Side-chain changes in a minibinder against a Rhodobacterales DUF2059 protein

Methionine, with its flexible, nonpolar side chain, was the most distinctive residue of the site, recurring throughout its largely helical surface. The target was a DUF2059 domain-containing protein from Rhodobacterales, and the sequence used may represent one domain of it. All structures and binding outcomes described here were predicted by computation, and none came from an assay.

Target sequence: MTRYLAALVLAAALPAAAAAQEDVSELARDYVELPEVQTMMDEMFAPESMAQQFQSGLPPSVTLTDAQREEVGVILSEAMNGLRPEMEEVMITGSANHFTAAELQALIDFYSSEHGGAVMAKMQPFMQETMGTMMPRIQAQMQEVTPQLIEIIEGE

Starting binder: SVFSFLMSLSFIFQNFVRGLYDTAQLYKKADKSDDPEEKEKTIKKADDLLEKTLDSAEKALEKLFNQ

This is the structural model for those sequences.
């Protein structure tokens, strides 16, 4: 009984901020390591996806042959998968810095749920379609207002 | 979030690819030029764009990875 009281007192003397920070870091790792998140990364860095991302950076008038797409996709997939362990640690650290333990638990619960993984898998094509529609309009609007914005910045 | 990080990475990559393509087009233009002065100016322009493209990608990646 005395040893348990001393252990409880010593545990209570630990800095609460340090203990909370380690709990958040563990949940951030659990979040990034979710099978649903890992599947999204697998698909994003797959050769076909990397070839499409490369093609999306090119002017629309430029068309790759099937052989060119395959070669580019493999090269880029291997490069990105080589960096993947570092990317995952950056995402873990970033998640721990930006989210609370309660928020990380909510993310874990959602993406591990029946529909959460499906939503995550659909986000890239959703963003690609919606941004593809809006990007030309956003660019045109930004060109129109740029002179006004420059005048404000210079007239501070 | 994991989603925001991965989307930002994809946009950085696509911008980098466009910069590389535009640089390659400038080198190609220089190779077709018969005027030595225009050729030299175009090569310098291509070199400057390549440096800017690499610097822009590096700075964007540093910001993303060091959030």
């Amino acid at each position: 009984m005395t040893r348990y009281l001393a252990a409880l007192v010593l545990a209570a003397a630990l800095p609460a901020a340090a203990a909370a920070q380690e709990d958040v870091s563990e949940l951030a790792r659990d979040y990034v390591e979710l099978p649903e998140v890992q599947t999204m990364m697998d698909e994003m860095f797959a050769p076909e996806s990397m070839a499409q991302q490369f093609q999306s950076g090119l002017p629309p008038s430029v068309t790759l042959t099937d052989a060119q797409r395959e070669e580019v996709g493999v090269i880029l997939s291997e490069a990105m998968n080589g960096l993947r362990p570092e990317m995952e640690e950056v995402m873990i650290t970033g998640s721990a810095n930006h989210f609370t333990a309660a928020e990380l638990q909510a993310l874990i619960d959602f993406y591990s749920s029946e529909h959460g993984g499906a939503v995550m898998a659909k986000m890239q094509p959703f963003m690609q379609e919606t941004m593809g529609t809006m990007m030309p309009r956003i660019q045109a609007q930004m060109q129109e207002v740029t002179p006004q914005l420059i005048e404000i910045i210079e007239g501070e | 979030s994991v989603f925001s990080f991965l989307m930002s990475l994809s946009f950085i990559f696509q911008n980098f690819v466009r910069g590389l393509y535009d640089t390659a087009q400038l080198y190609k233009k220089a190779d077709k030029s018969d005027d030595p002065e225009e050729k030299e100016k175009t090569i310098k322009k291509a070199d400057d764009l390549l440096e800017k493209t690499l610097d822009s990608a590096e700075k964007a990646l540093e910001k993303l990875f060091n959030q």

The binder had 67 residues in two helices. Helix 1 made most of the starting contacts, running from target Y31 and M91 at one end to the target loop holding L58, P59 and V62 at the other. Helix 2 contributed F65. Each trial altered the best design so far and was compared with it.

Trial 1. The F3Y variant was predicted to bind the target about as well as the starting design. Near the beginning of helix 1, binder F3 had packed against target M123 and M127. Tyrosine kept M123 and exchanged M127 for M40 and M120, apparently an even trade among similar nonpolar surfaces. The change was not kept.

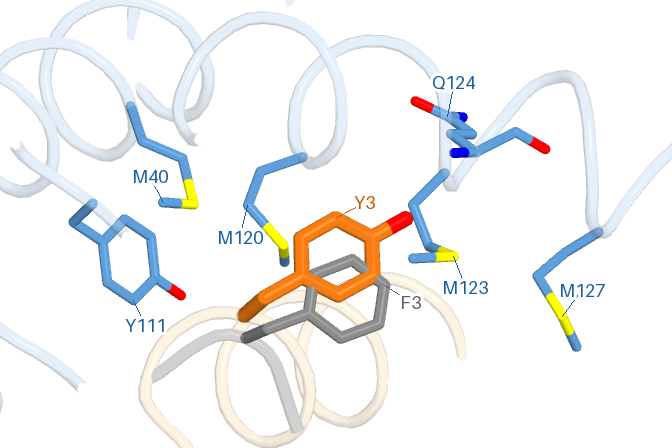
F3Y near target M40, M120, M123 and M127, with the old side chain in gray, the new one in orange and target residues in blue. Throughout, dashed lines are the polar contacts of just the one model drawn; the description keeps to bonds found in a majority of the models.

Trial 2. Variant L9A+F65H behaved in the model as a severely compromised binder. Binder L9, in helix 1, had rested on target F45 and M80, and binder F65 on target M87 and V90. No reliable pose emerged for the variant. Shrinking one hydrophobic side chain and making another polar could each have done harm, and this trial could not separate them. Both changes were discarded.

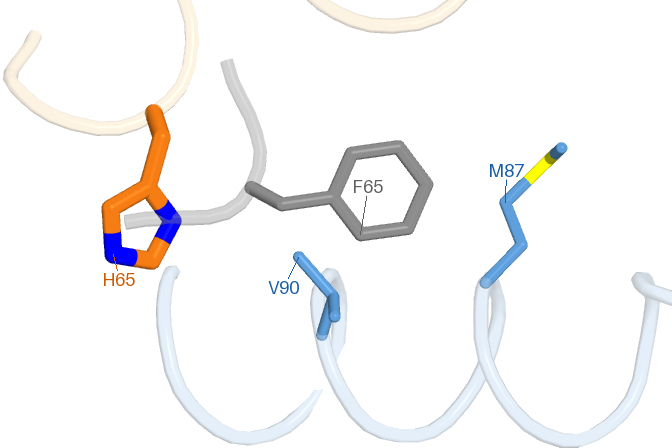
The F65H change of this pair, with target M87 and V90.

Trial 3. The F3L variant's predicted binding paralleled that of the best design so far. Leucine retained the contact with target M123 and gave up M127. Together with the tyrosine result, this suggested that binder position 3 needed neither an aromatic ring nor the M127 contact. F3 remained.

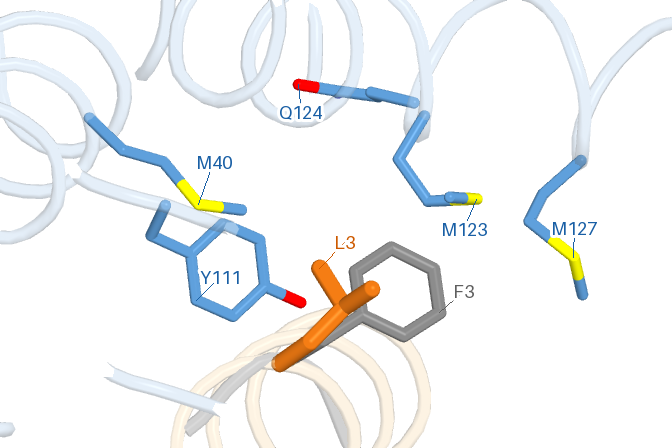
F3L with target M40, M123 and M127.

Trial 4. The R18F change was expected to leave the binder less able to bind the target. Binder R18, farther along helix 1, had lain against target P59, and with phenylalanine the complex could not be placed with confidence. Although aromatic rings often pack well on proline, this position may have suited a long, flexible side chain with a polar tip. The change was dropped.

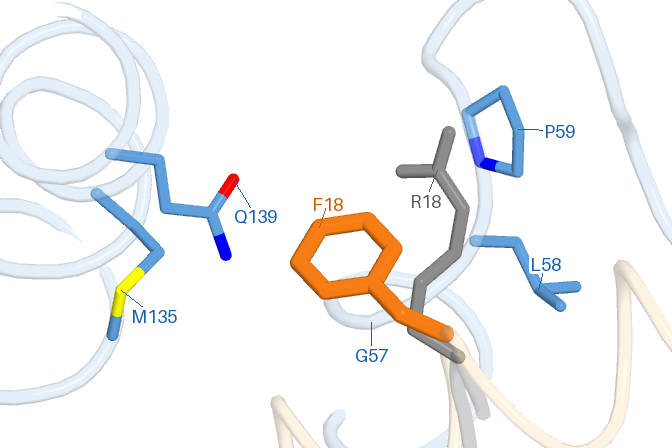
R18F beside target G57, L58, P59 and Q139.

Trial 5. The Y21D variant was predicted to bind the target far worse. The ring of binder Y21, in helix 1, had covered target L58, P59 and V62, whereas the aspartate variant gave no dependable pose. A short, charged side chain probably could not cover this nonpolar loop and would have been costly to bury against it. Y21 was retained.

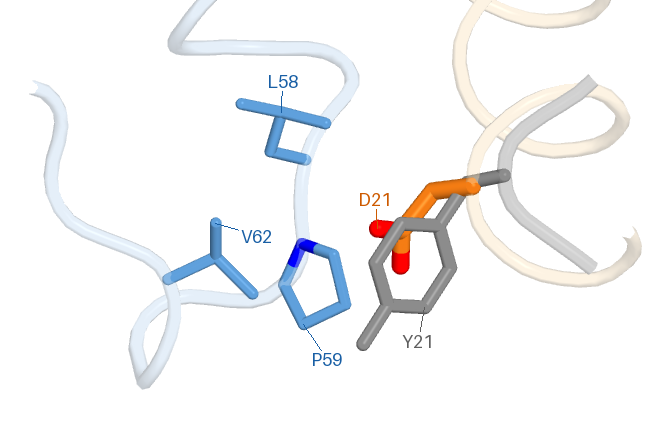
Y21D with target L58, P59 and V62.

Trial 6. Variant F65H behaved computationally as a compromised binder. Near the end of helix 2, histidine still touched target V90 but lost the M87 contact that phenylalanine had made. A new backbone hydrogen bond from binder Q67 to target H98 did not compensate, perhaps because the polar ring suited the hydrophobic patch poorly. The setback was smaller than in trial 2, implying that L9A had added to the damage there. The change was not adopted.

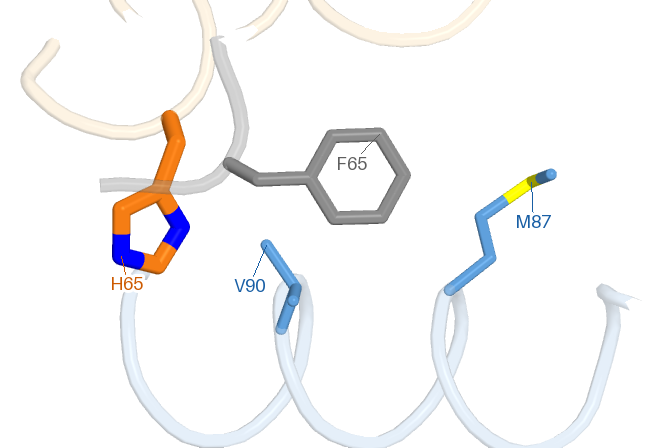
F65H with target M87 and V90.

Trial 7. In predicted binding, F5L+L9Y underperformed the best design so far by a wide margin. In helix 1, binder F5 had packed against target M87, V90 and M91, and binder L9 against target F45 and M80. The variant had no trustworthy pose. Leucine may have underfilled the first site, or tyrosine may have crowded the second, but neither change was tested alone. Neither was kept.

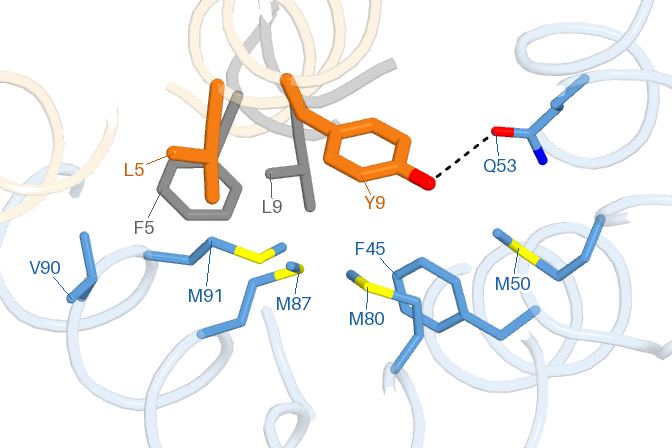
F5L+L9Y among target F45, M80, M87, V90 and M91.

Trial 8. The V17T change was expected to leave the binder less able to bind. In helix 1, threonine met the same target residues as valine: F54, G57 and L58. Because the two side chains have nearly the same shape, the likely cost was placing a hydroxyl where a methyl group had faced nonpolar surface. V17 stayed.

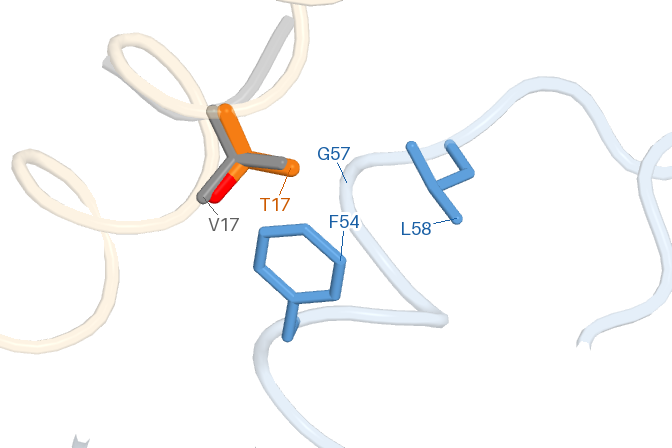
V17T against target F54, G57 and L58.

Trial 9. The F3P+M7F variant was predicted to bind the target better. In helix 1, binder position 3 moved from target M123 and M127 to M120 and M123, while position 7 moved from target Q124 and M127 to M127 and M131. Binder F11 also gained a contact with target M131. Proline is often tolerated in the first turn of a helix, and methionine packs favorably against aromatic rings, although the gain could not be assigned to either change. Both were carried forward.

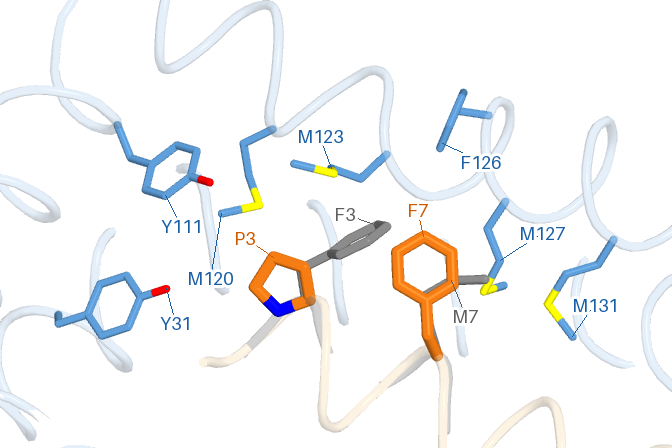
F3P+M7F with target M120, M123, M127 and M131.

Trial 10. Variant R18N behaved in the model as a weaker binder. Asparagine gave up arginine's packing on target P59 and formed hydrogen bonds to the backbone of target G57, which binder Q14 ceased to touch. New contacts of binder F7 with target M123 and binder L9 with target M87 did not rescue it. As with R18F, the loss of arginine's long reach was a plausible cause. R18 was retained.

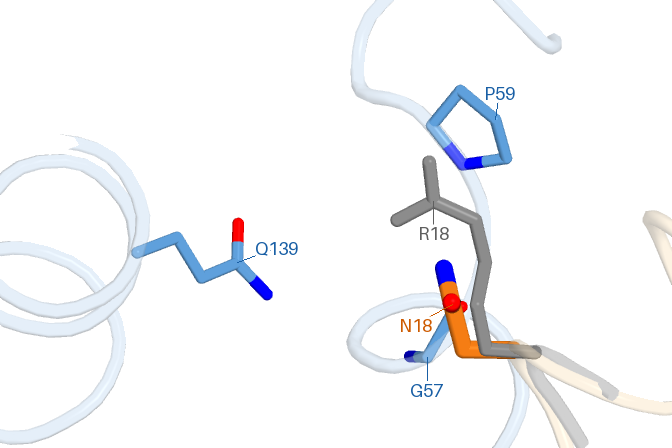
R18N with target G57, P59 and Q139.

Trial 11. The computed binding of L6W+L9I fell far below that of the best design so far. In helix 1, binder L6 had touched target M40 and M44, and tryptophan additionally reached M41, F45, M87 and M91. However, isoleucine at position 9 lost target F45 and M80, and binder S10 lost its hydrogen bond to target Q53. The bulky ring may have displaced its neighbors, or the differently branched isoleucine may have fitted poorly. Both changes were discarded.

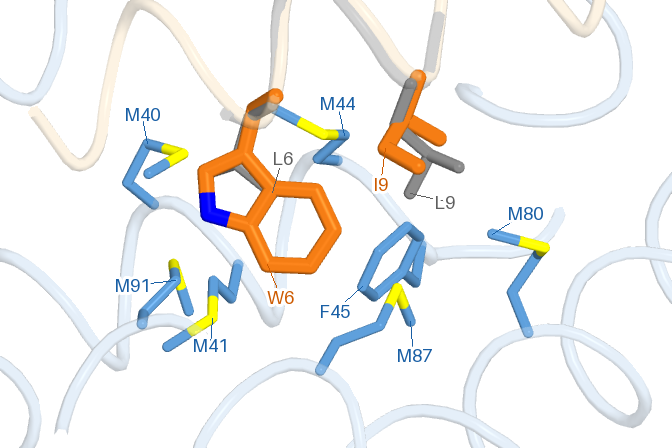
L6W+L9I among target M40, M41, M44, F45, M80, M87 and M91.

Trial 12. The F11I change was expected to leave the binder much less able to bind. Binder F11, in helix 1, had packed on target M131 and M135, but isoleucine made no lasting contact. The pose shifted, separating binder S1 from target F99, binder L9 from target F45 and binder F65 from target M87. The ring therefore seemed to help seat the whole binder, and F11 was kept.

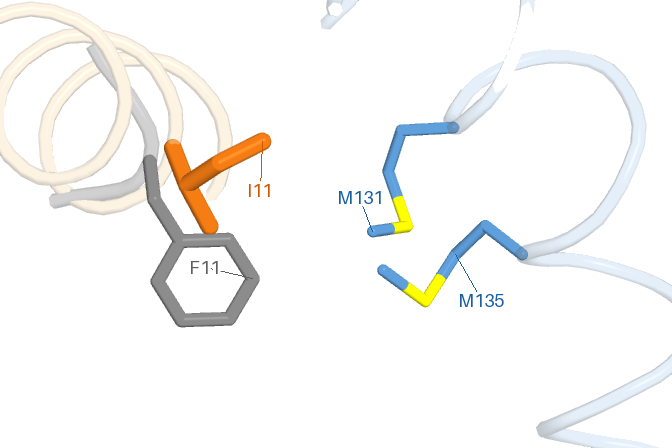
F11I with target M131 and M135.

Trial 13. The K52L variant was predicted to bind the target better. Neither lysine nor leucine at this helix 2 position touched the target consistently, and the only contact gained was between binder F7 and target M123. The contacts thus did not explain the improvement. K52L was carried forward.

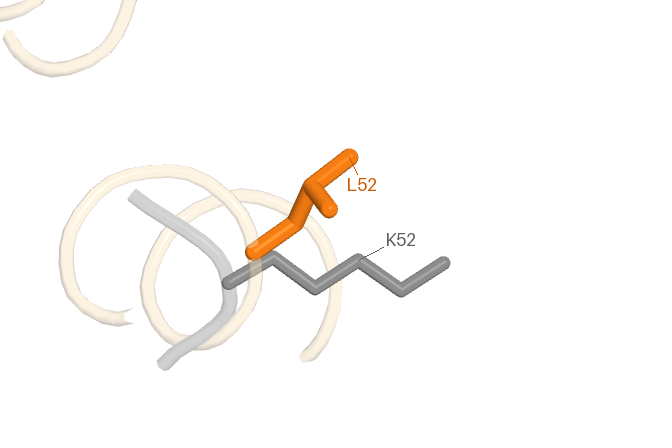
K52L, with no target residue close enough to be drawn.

Trial 14. Variant F11M behaved computationally as a compromised binder. Methionine left target M131 and M135 and only grazed target Q128. Binder V2 lost its backbone hydrogen bond to target Y31, and binder F7 lost target M123 and F126. The setback was milder than with isoleucine, but both results suggested that position 11 needed a broad aromatic face as well as hydrophobicity. The change was dropped.

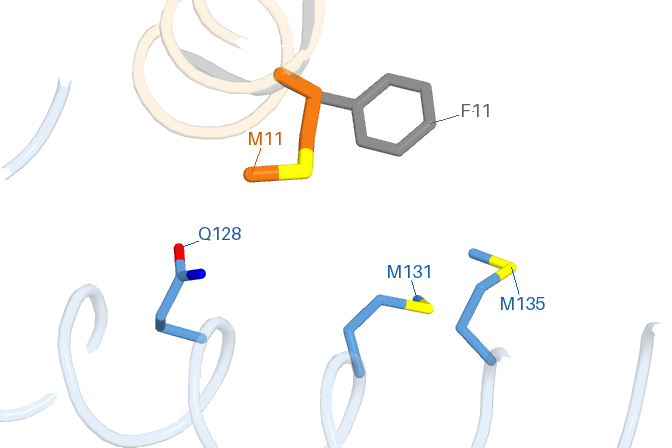
F11M with target Q128, M131 and M135.

Trial 15. In predicted binding, N15M outperformed the best design so far. Binder N15, in helix 1, had only brushed target M135, whereas methionine packed against M135, I138, Q139 and M142. Binder L6, F11 and Q14 gained target F45, I138 and Q53, respectively, while binder F13 lost target M50. The longer, nonpolar side chain probably filled a largely hydrophobic patch that asparagine had left open. N15M was carried forward.

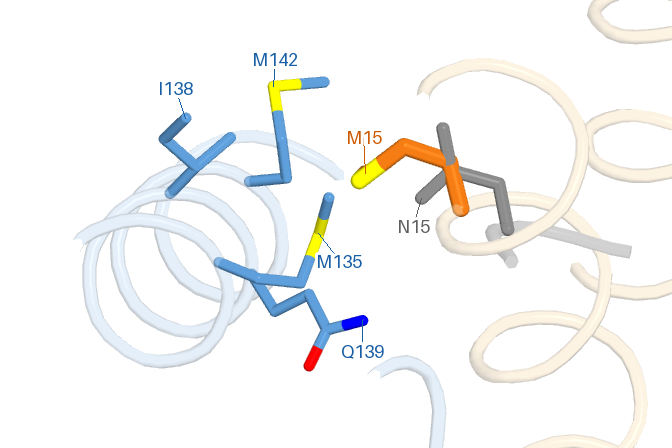
N15M against target M135, I138, Q139 and M142.

Trial 16. The D34T change was expected to leave the binder just as able to bind. Position 34 lay in the loop between the binder's helices, where neither side chain made a stable contact with the target, which likely accounted for the indifference. D34 remained.

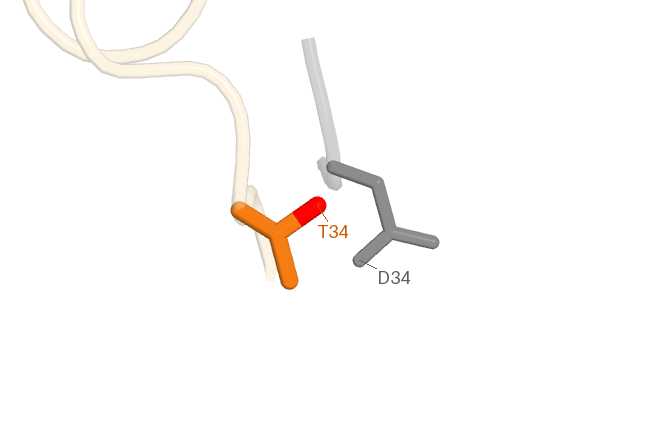
D34T, with no target residue near enough to be shown.

Trial 17. The F65M variant was predicted to bind about as well as the best design so far. Like histidine in trial 6, methionine kept target V90 and lost M87, yet it carried no evident penalty. Nonpolar character thus appeared to matter more at binder position 65 than a ring or the M87 contact. The change was not adopted.

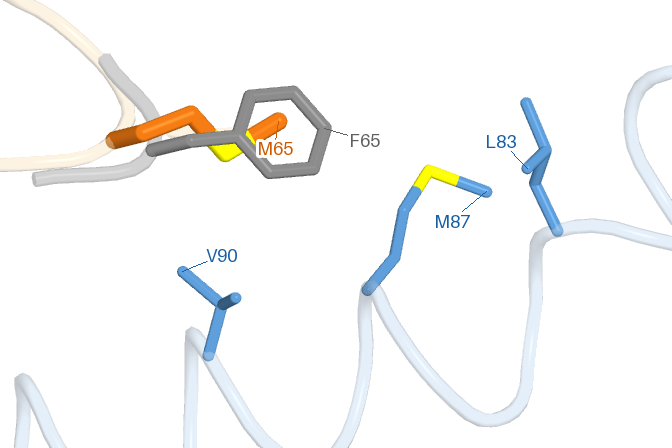
F65M with target L83, M87 and V90.

Trial 18. Variant D48A behaved in the model as a binder equivalent to the best design so far. In helix 2, binder D48 had touched target I150 and sat near the like charge of target E154. Alanine kept I150 and removed that pairing, while binder F13 gained target M50 and binder E51 gained target I153. Any repulsion was probably weak, and D48 stayed.

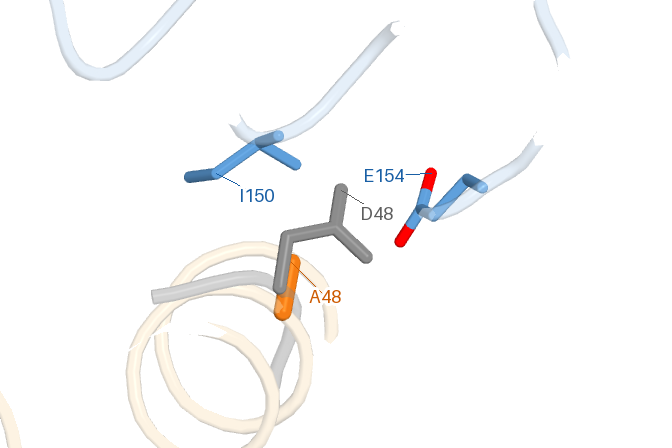
D48A with target I150 and E154.

The best design overall came from trial 15 and carried F3P+M7F+N15M+K52L. It was predicted to bind far better than the starting design, with a confidently modelled interface.

Final binder: SVPSFLFSLSFIFQMFVRGLYDTAQLYKKADKSDDPEEKEKTIKKADDLLELTLDSAEKALEKLFNQ

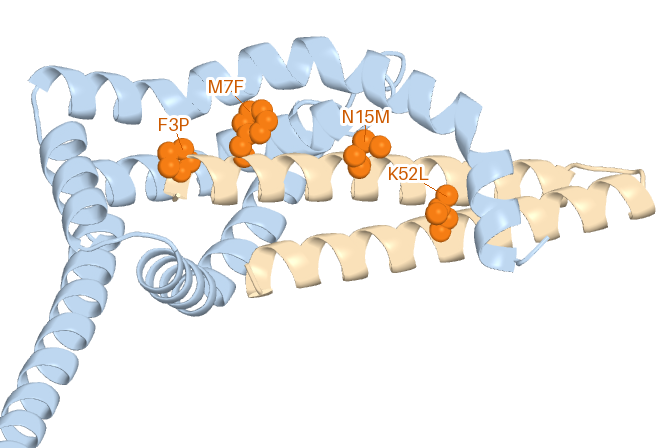
The whole final complex, with the target in pale blue, the binder in pale orange and the side chains that differ from the start as orange spheres.

In this final model, binder L52 packed against target T146, L149, I150 and I153, a hydrophobic contact not evident in trial 13 that may help explain that result. Binder R18 and D22 formed hydrogen bonds to target Q139 and Q143, respectively.

Overall, the predictions favored a binder whose first helix presented closely fitted nonpolar side chains to the methionine-rich site. They favored phenylalanine at binder position 11 against target M131 and M135, methionine at 15 against target I138 and M142, valine at 17 against target F54, and tyrosine at 21 over the target's P59 loop, with arginine at 18 beside it. Binder F5, L6 and L9 were best left in place, although they were changed only in pairs, and P3 with F7 was likewise favored as a pair. On helix 2, the models preferred leucine to lysine at 52 and accepted phenylalanine or methionine at 65, while the changes at 3 alone, 34 and 48 made little difference. They disfavored polar or charged replacements at 17, 21 and 65, loss of the ring at 11, and phenylalanine or asparagine at 18.